Biochemist: One arginine stands out on this target, held by both an aspartate and a phenylalanine of the starting nanobody. It belongs to a sensor of an ECF-type sigma factor from Chitinophagaceae.

The target sequence is: MTKKLLFISLFLLSVFFGTAQPGKVNKTEAIRIAFITRQLNLTPQESQKFWPVYNVYIDELKQVRKSHDEVDDEILFEETILQVRKKYRVEFKKILADDGRVNRTFTVERSFREMLRKELENRKKARQQANRYQ

The starting nanobody is: QVQLQESGGGSVQAGGSLRLSCVASGSIFGFDFVDWYRQAPGKQRELVAGIGWFGDTKYGDFVKGRFTISRDNAKNTVYLQMDSLKPEDTAVYYCAALEFDDDGNPNEYWGHGTQVTVSS

Structural biologist: That is target Arg117, numbering each chain sequentially rather than by an antibody scheme. All structures and binding changes here are computed predictions, not observations.

Biochemist: What do Lys58Thr and Pro106Val do to the nanobody?

Structural biologist: Predicted binding is sharply reduced. In the parent, the best design so far, Lys58 pairs with target Glu114, and Pro106 rests against target Glu119 and Arg123. The candidate has no reliable placement, and either mutation could be responsible.

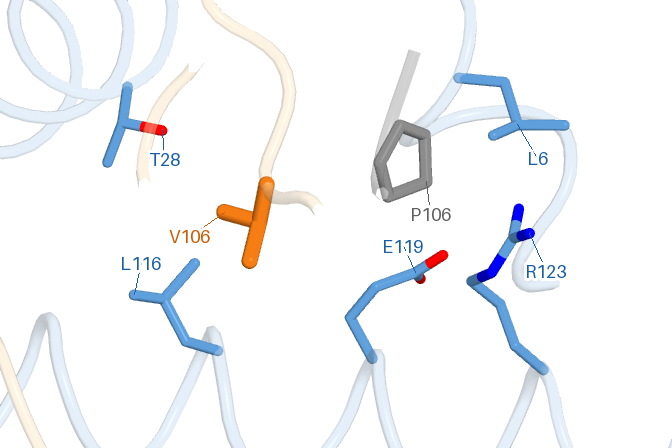
Pro106Val overlaid on the parent's pose near target Glu119 and Arg123, with the old side chain gray, the new orange and target residues blue. These views use one predicted model apiece and draw its polar contacts as dashes; the text goes by what most predictions agree on, which may be fewer bonds.

Biochemist: And Phe100Ile, in CDR3?

Structural biologist: It scores below the parent. Phe100 lies against target Lys27, Thr28, Ile31 and Leu116. With isoleucine the docking is uncertain, perhaps because a smaller, branched side chain cannot cover that patch.

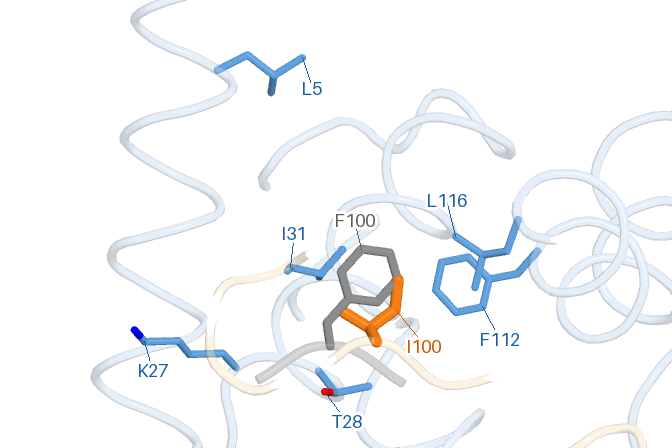
Phe100Ile with target Lys27, Thr28, Ile31 and Leu116.

Biochemist: What about Gly55Ser, Asp103Glu and Gly104Val?

Structural biologist: Computed binding goes up, making this the parent. The nanobody shifts, and where Gly104 only grazed the target, valine meets its Lys27 and Thr28, with a backbone hydrogen bond to Thr28. Ser55 and Glu103 make only faint contacts. The added packing plausibly helps, but the three mutations share the credit.

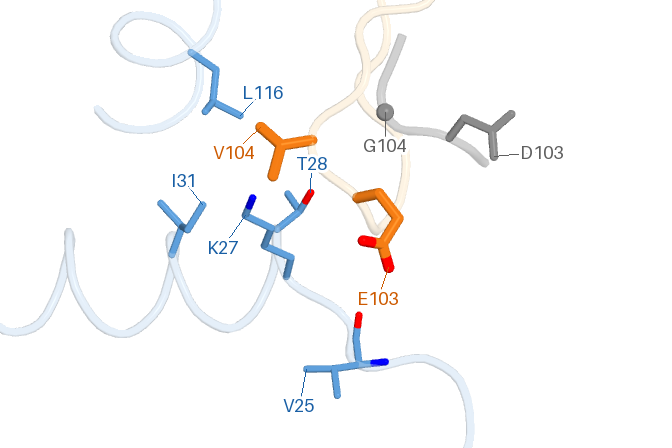
Gly104Val and Asp103Glu near target Lys27 and Thr28, with the old binder overlaid on the new pose.

Biochemist: How do Phe100His and Val104Pro fare?

Structural biologist: They score far below the parent, with no trustworthy pose. Histidine is more polar than the phenylalanine touching target Leu116, and proline lacks a backbone NH, which could disrupt the bond from position 104 to target Thr28.

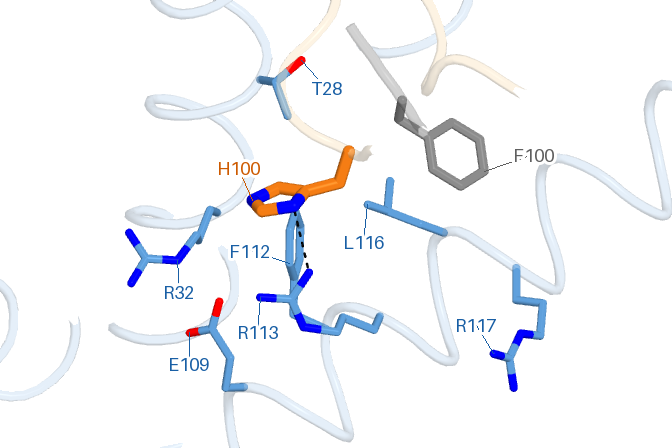
Phe100His with target Phe112, Arg113 and Leu116.

Biochemist: Then Asp32Trp with Val104Tyr?

Structural biologist: Computed binding goes down steeply, and the arrangement is unresolved. Tryptophan cannot keep Asp32's salt bridge to target Arg113, and tyrosine may be too bulky for valine's place beside target Thr28.

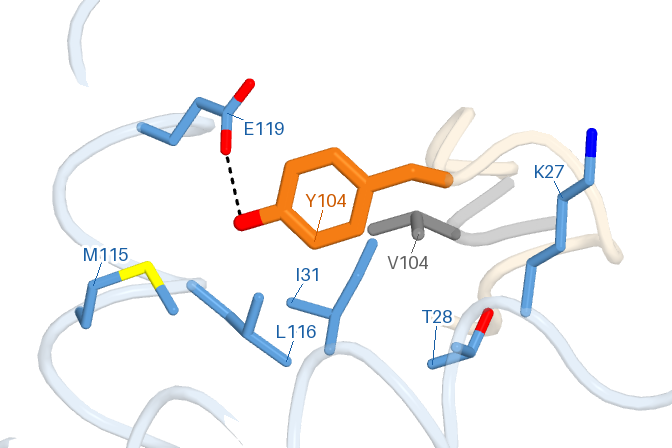
Val104Tyr with target Lys27, Thr28 and Ile31.

Biochemist: What follows from Phe100Leu and Asp102Glu?

Structural biologist: Predicted binding is greatly reduced. The parent's Asp102 hydrogen-bonds to target Asn26 and pairs its backbone with target Lys27 and Thr28. An extra methylene might upset that fit, or leucine might cover target Leu116 less well. No dependable pose emerges to settle it.

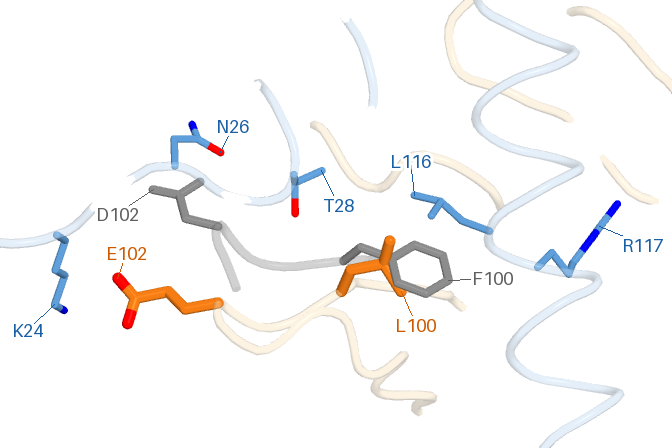
Asp102Glu and Phe100Leu overlaid on the parent's pose near target Asn26, Thr28 and Leu116.

Biochemist: And Trp53Ile with Val104Gly?

Structural biologist: The candidate scores well below the parent and cannot be placed with confidence. Trp53 lies against target Lys62 and Arg113, and Val104 against target Lys27 and Thr28, so shrinking both probably weakens the hold of two loops at once.

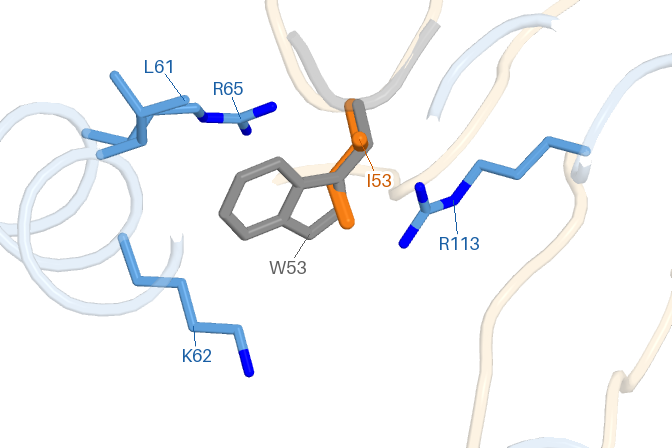
Trp53Ile overlaid on the parent's pose near target Lys62, Arg65 and Arg113.

Biochemist: What about Asp35Trp and Phe100Met?

Structural biologist: Computed binding goes down heavily, again without a credible pose. The pair removes Asp35's charge partnership with target Arg117 and the aromatic ring against target Leu116. Either loss could matter.

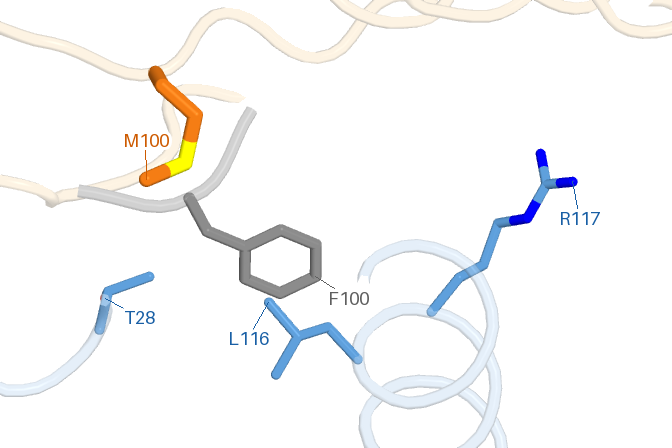
Phe100Met overlaid on the parent's pose near target Leu116 and Arg117.

Biochemist: How does Leu98Thr do alone?

Structural biologist: Predicted binding is improved, and the mutation is kept. Leucine touched target Arg117 and Leu120, while threonine touches only Leu120. The nanobody resettles, bringing its Phe29 against target Lys62 and Lys66. A smaller side chain may permit better seating, though the local contacts alone don't explain the gain.

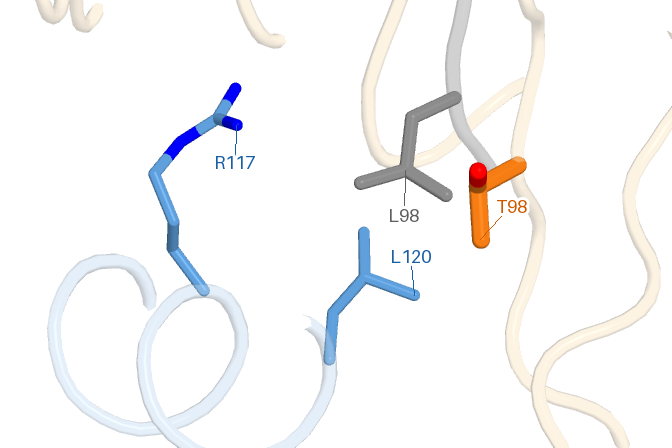
Leu98Thr with target Arg117 and Leu120.

Biochemist: And Asp32Gln with Trp53Ile?

Structural biologist: That scores far below the parent. Gln32 contacts target Leu116 but gives up the salt bridge to target Arg113. Trp53 spanned target Ile58, Lys62, Arg65, Glu109 and Arg113, whereas isoleucine merely brushes part of that surface, suggesting it is too small.

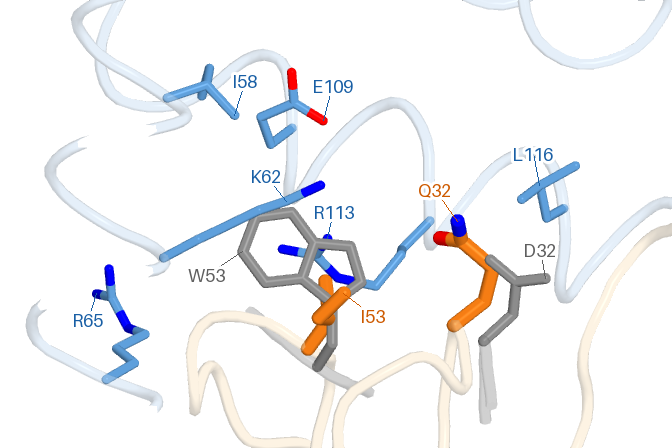
Trp53Ile and Asp32Gln with target Lys62, Arg65, Arg113 and Leu116.

Biochemist: What happens with Glu103Asp and Val104Leu?

Structural biologist: Predicted binding is strongly reduced. Glu103 now has a salt bridge to target Lys27, which the shorter aspartate fails to make. Leu104 retains valine's backbone bonds but trades contact with target Lys27 for Thr28. Both mutations loosen the hold on that lysine, a possible cause.

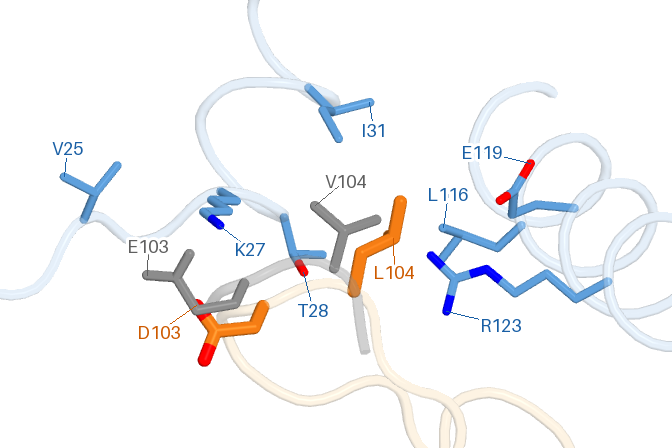
Val104Leu and Glu103Asp with target Lys27, Thr28 and Ile31.

Biochemist: What about Phe54Glu and Ser55Asp, in CDR2?

Structural biologist: Computed binding goes up, and both are carried forward. Phe54 lay against target Arg110 and Arg113, and glutamate keeps that contact while forming salt bridges to both. Asp55 turns serine's hydrogen bond with target Arg65 into another salt bridge. Matching this positive patch apparently outweighs the loss of Asp32's bridge to target Arg113.

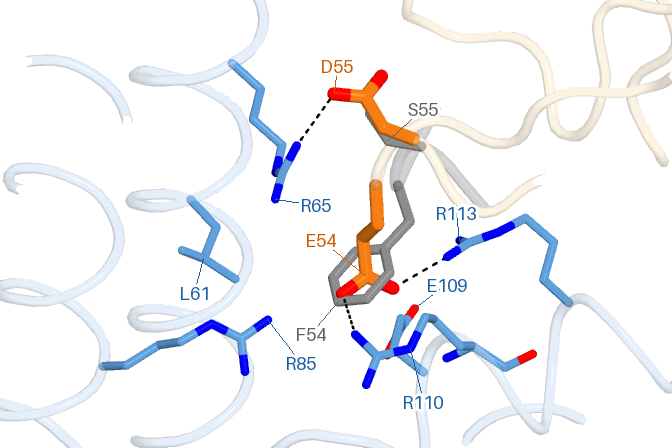
Phe54Glu and Ser55Asp with target Arg65, Arg110 and Arg113.

Biochemist: And Phe33Asp, Lys58Arg and Glu108Gln?

Structural biologist: Together they score far below the parent. Asp33 pairs with target Arg117 but surrenders phenylalanine's contact with target Arg113 and Leu116, and Asp35 loses its own bridge to that same Arg117. Arg58 puts positive charge near it, while neutral Gln108 forfeits salt bridges to target Lys124 and Arg127. Any of these could contribute.

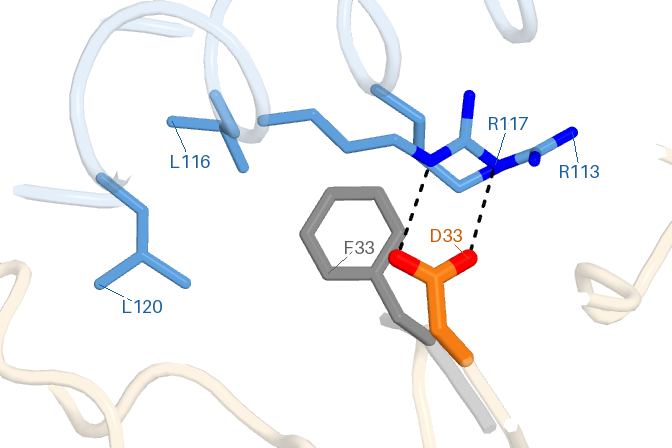
Phe33Asp with target Arg113, Leu116 and Arg117.

Biochemist: What do Glu54Leu and Asp56Leu give?

Structural biologist: Predicted binding is much reduced. The leucines still touch the target, at its Leu61, Arg65 and Arg110, but the two acids' salt bridges to target Arg110 and Arg113 vanish. Nonpolar contact seems a poor substitute here.

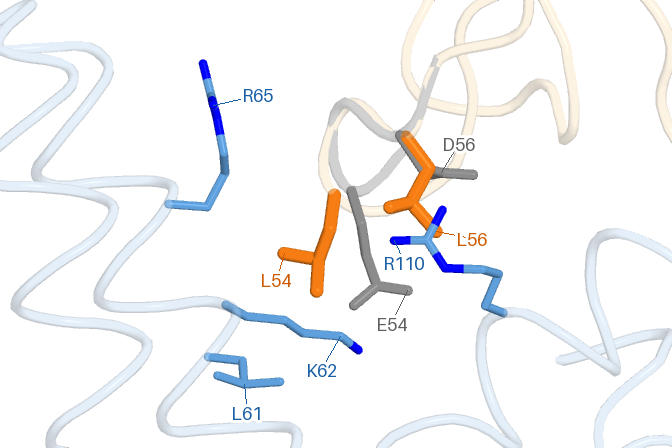
Glu54Leu and Asp56Leu near target Leu61, Arg65 and Arg110, with the old binder overlaid on the new pose.

Biochemist: And Gly50Ala with Asp55Phe?

Structural biologist: The candidate scores below the parent. Position 50 just skims target Arg117 either way. Phe55 nestles against target Arg65, His68 and Phe77, which may not repay the lost salt bridge to Arg65.

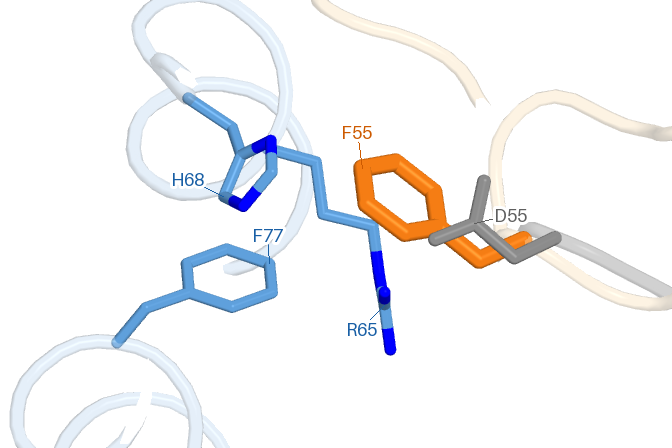
Asp55Phe with target Arg65, His68 and Phe77.

Biochemist: What does Trp53Gly do?

Structural biologist: Computed binding goes down sharply. The indole stretched from target Ile58, Leu61, Lys62 and Arg65 across to Glu109 and Arg113. Glycine leaves just a backbone hydrogen bond to target Arg113, and the nanobody moves. This lone mutation points to tryptophan as an anchor, consistent with both Trp53Ile candidates.

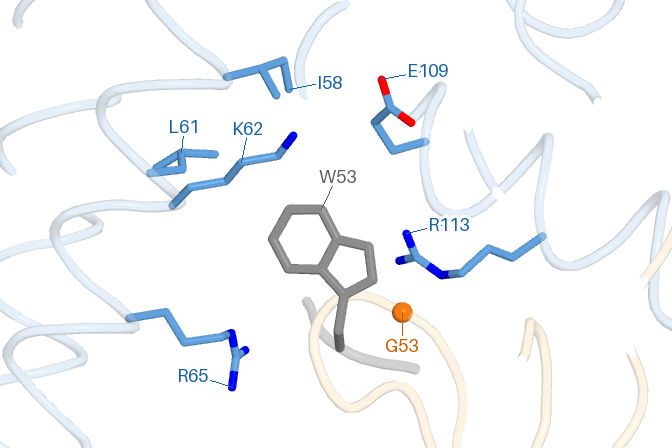
Trp53Gly with target Ile58, Leu61, Lys62, Arg65, Glu109 and Arg113.

Biochemist: Which design comes out best overall?

Structural biologist: The one carrying Phe54Glu, Gly55Asp, Leu98Thr, Asp103Glu and Gly104Val. It scores far above the start, with a confidently predicted interface.

Its sequence is: QVQLQESGGGSVQAGGSLRLSCVASGSIFGFDFVDWYRQAPGKQRELVAGIGWEDDTKYGDFVKGRFTISRDNAKNTVYLQMDSLKPEDTAVYYCAATEFDDEVNPNEYWGHGTQVTVSS

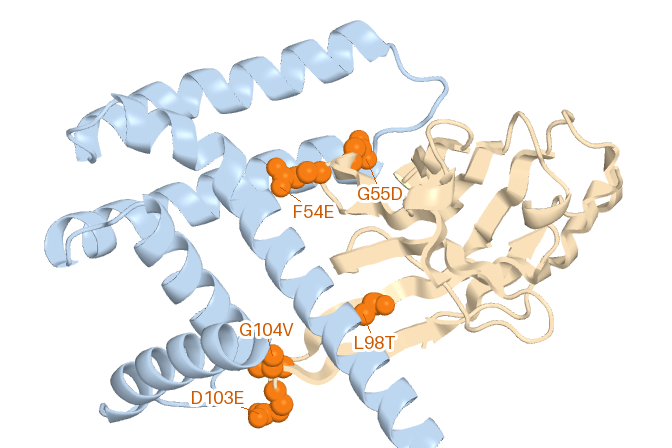
The final complex, with the target pale blue, the nanobody pale orange and side chains that differ from the start as orange spheres.

Biochemist: So what does this target want from a binder?

Structural biologist: The predictions favor acids facing its basic residues: binder Glu54, Asp55 and Asp56 against target Arg65, Arg110 and Arg113, binder Asp35 against target Arg117, binder Glu103 reaching target Lys27, and binder Glu108 against target Lys124 and Arg127. They also favor broad aromatic contact, from binder Trp53 across the patch around target Leu61 and from binder Phe33 and Phe100 at target Leu116. CDR3 does best with a small threonine at 98, and with Asp102 and Val104 beside target Asn26 to Thr28.

They argue against shrinking Trp53, replacing Phe100, or trading the CDR2 acids for hydrophobic residues. Only the preferences at 53, 98 and 100 rest on single mutations, so the others are less certain.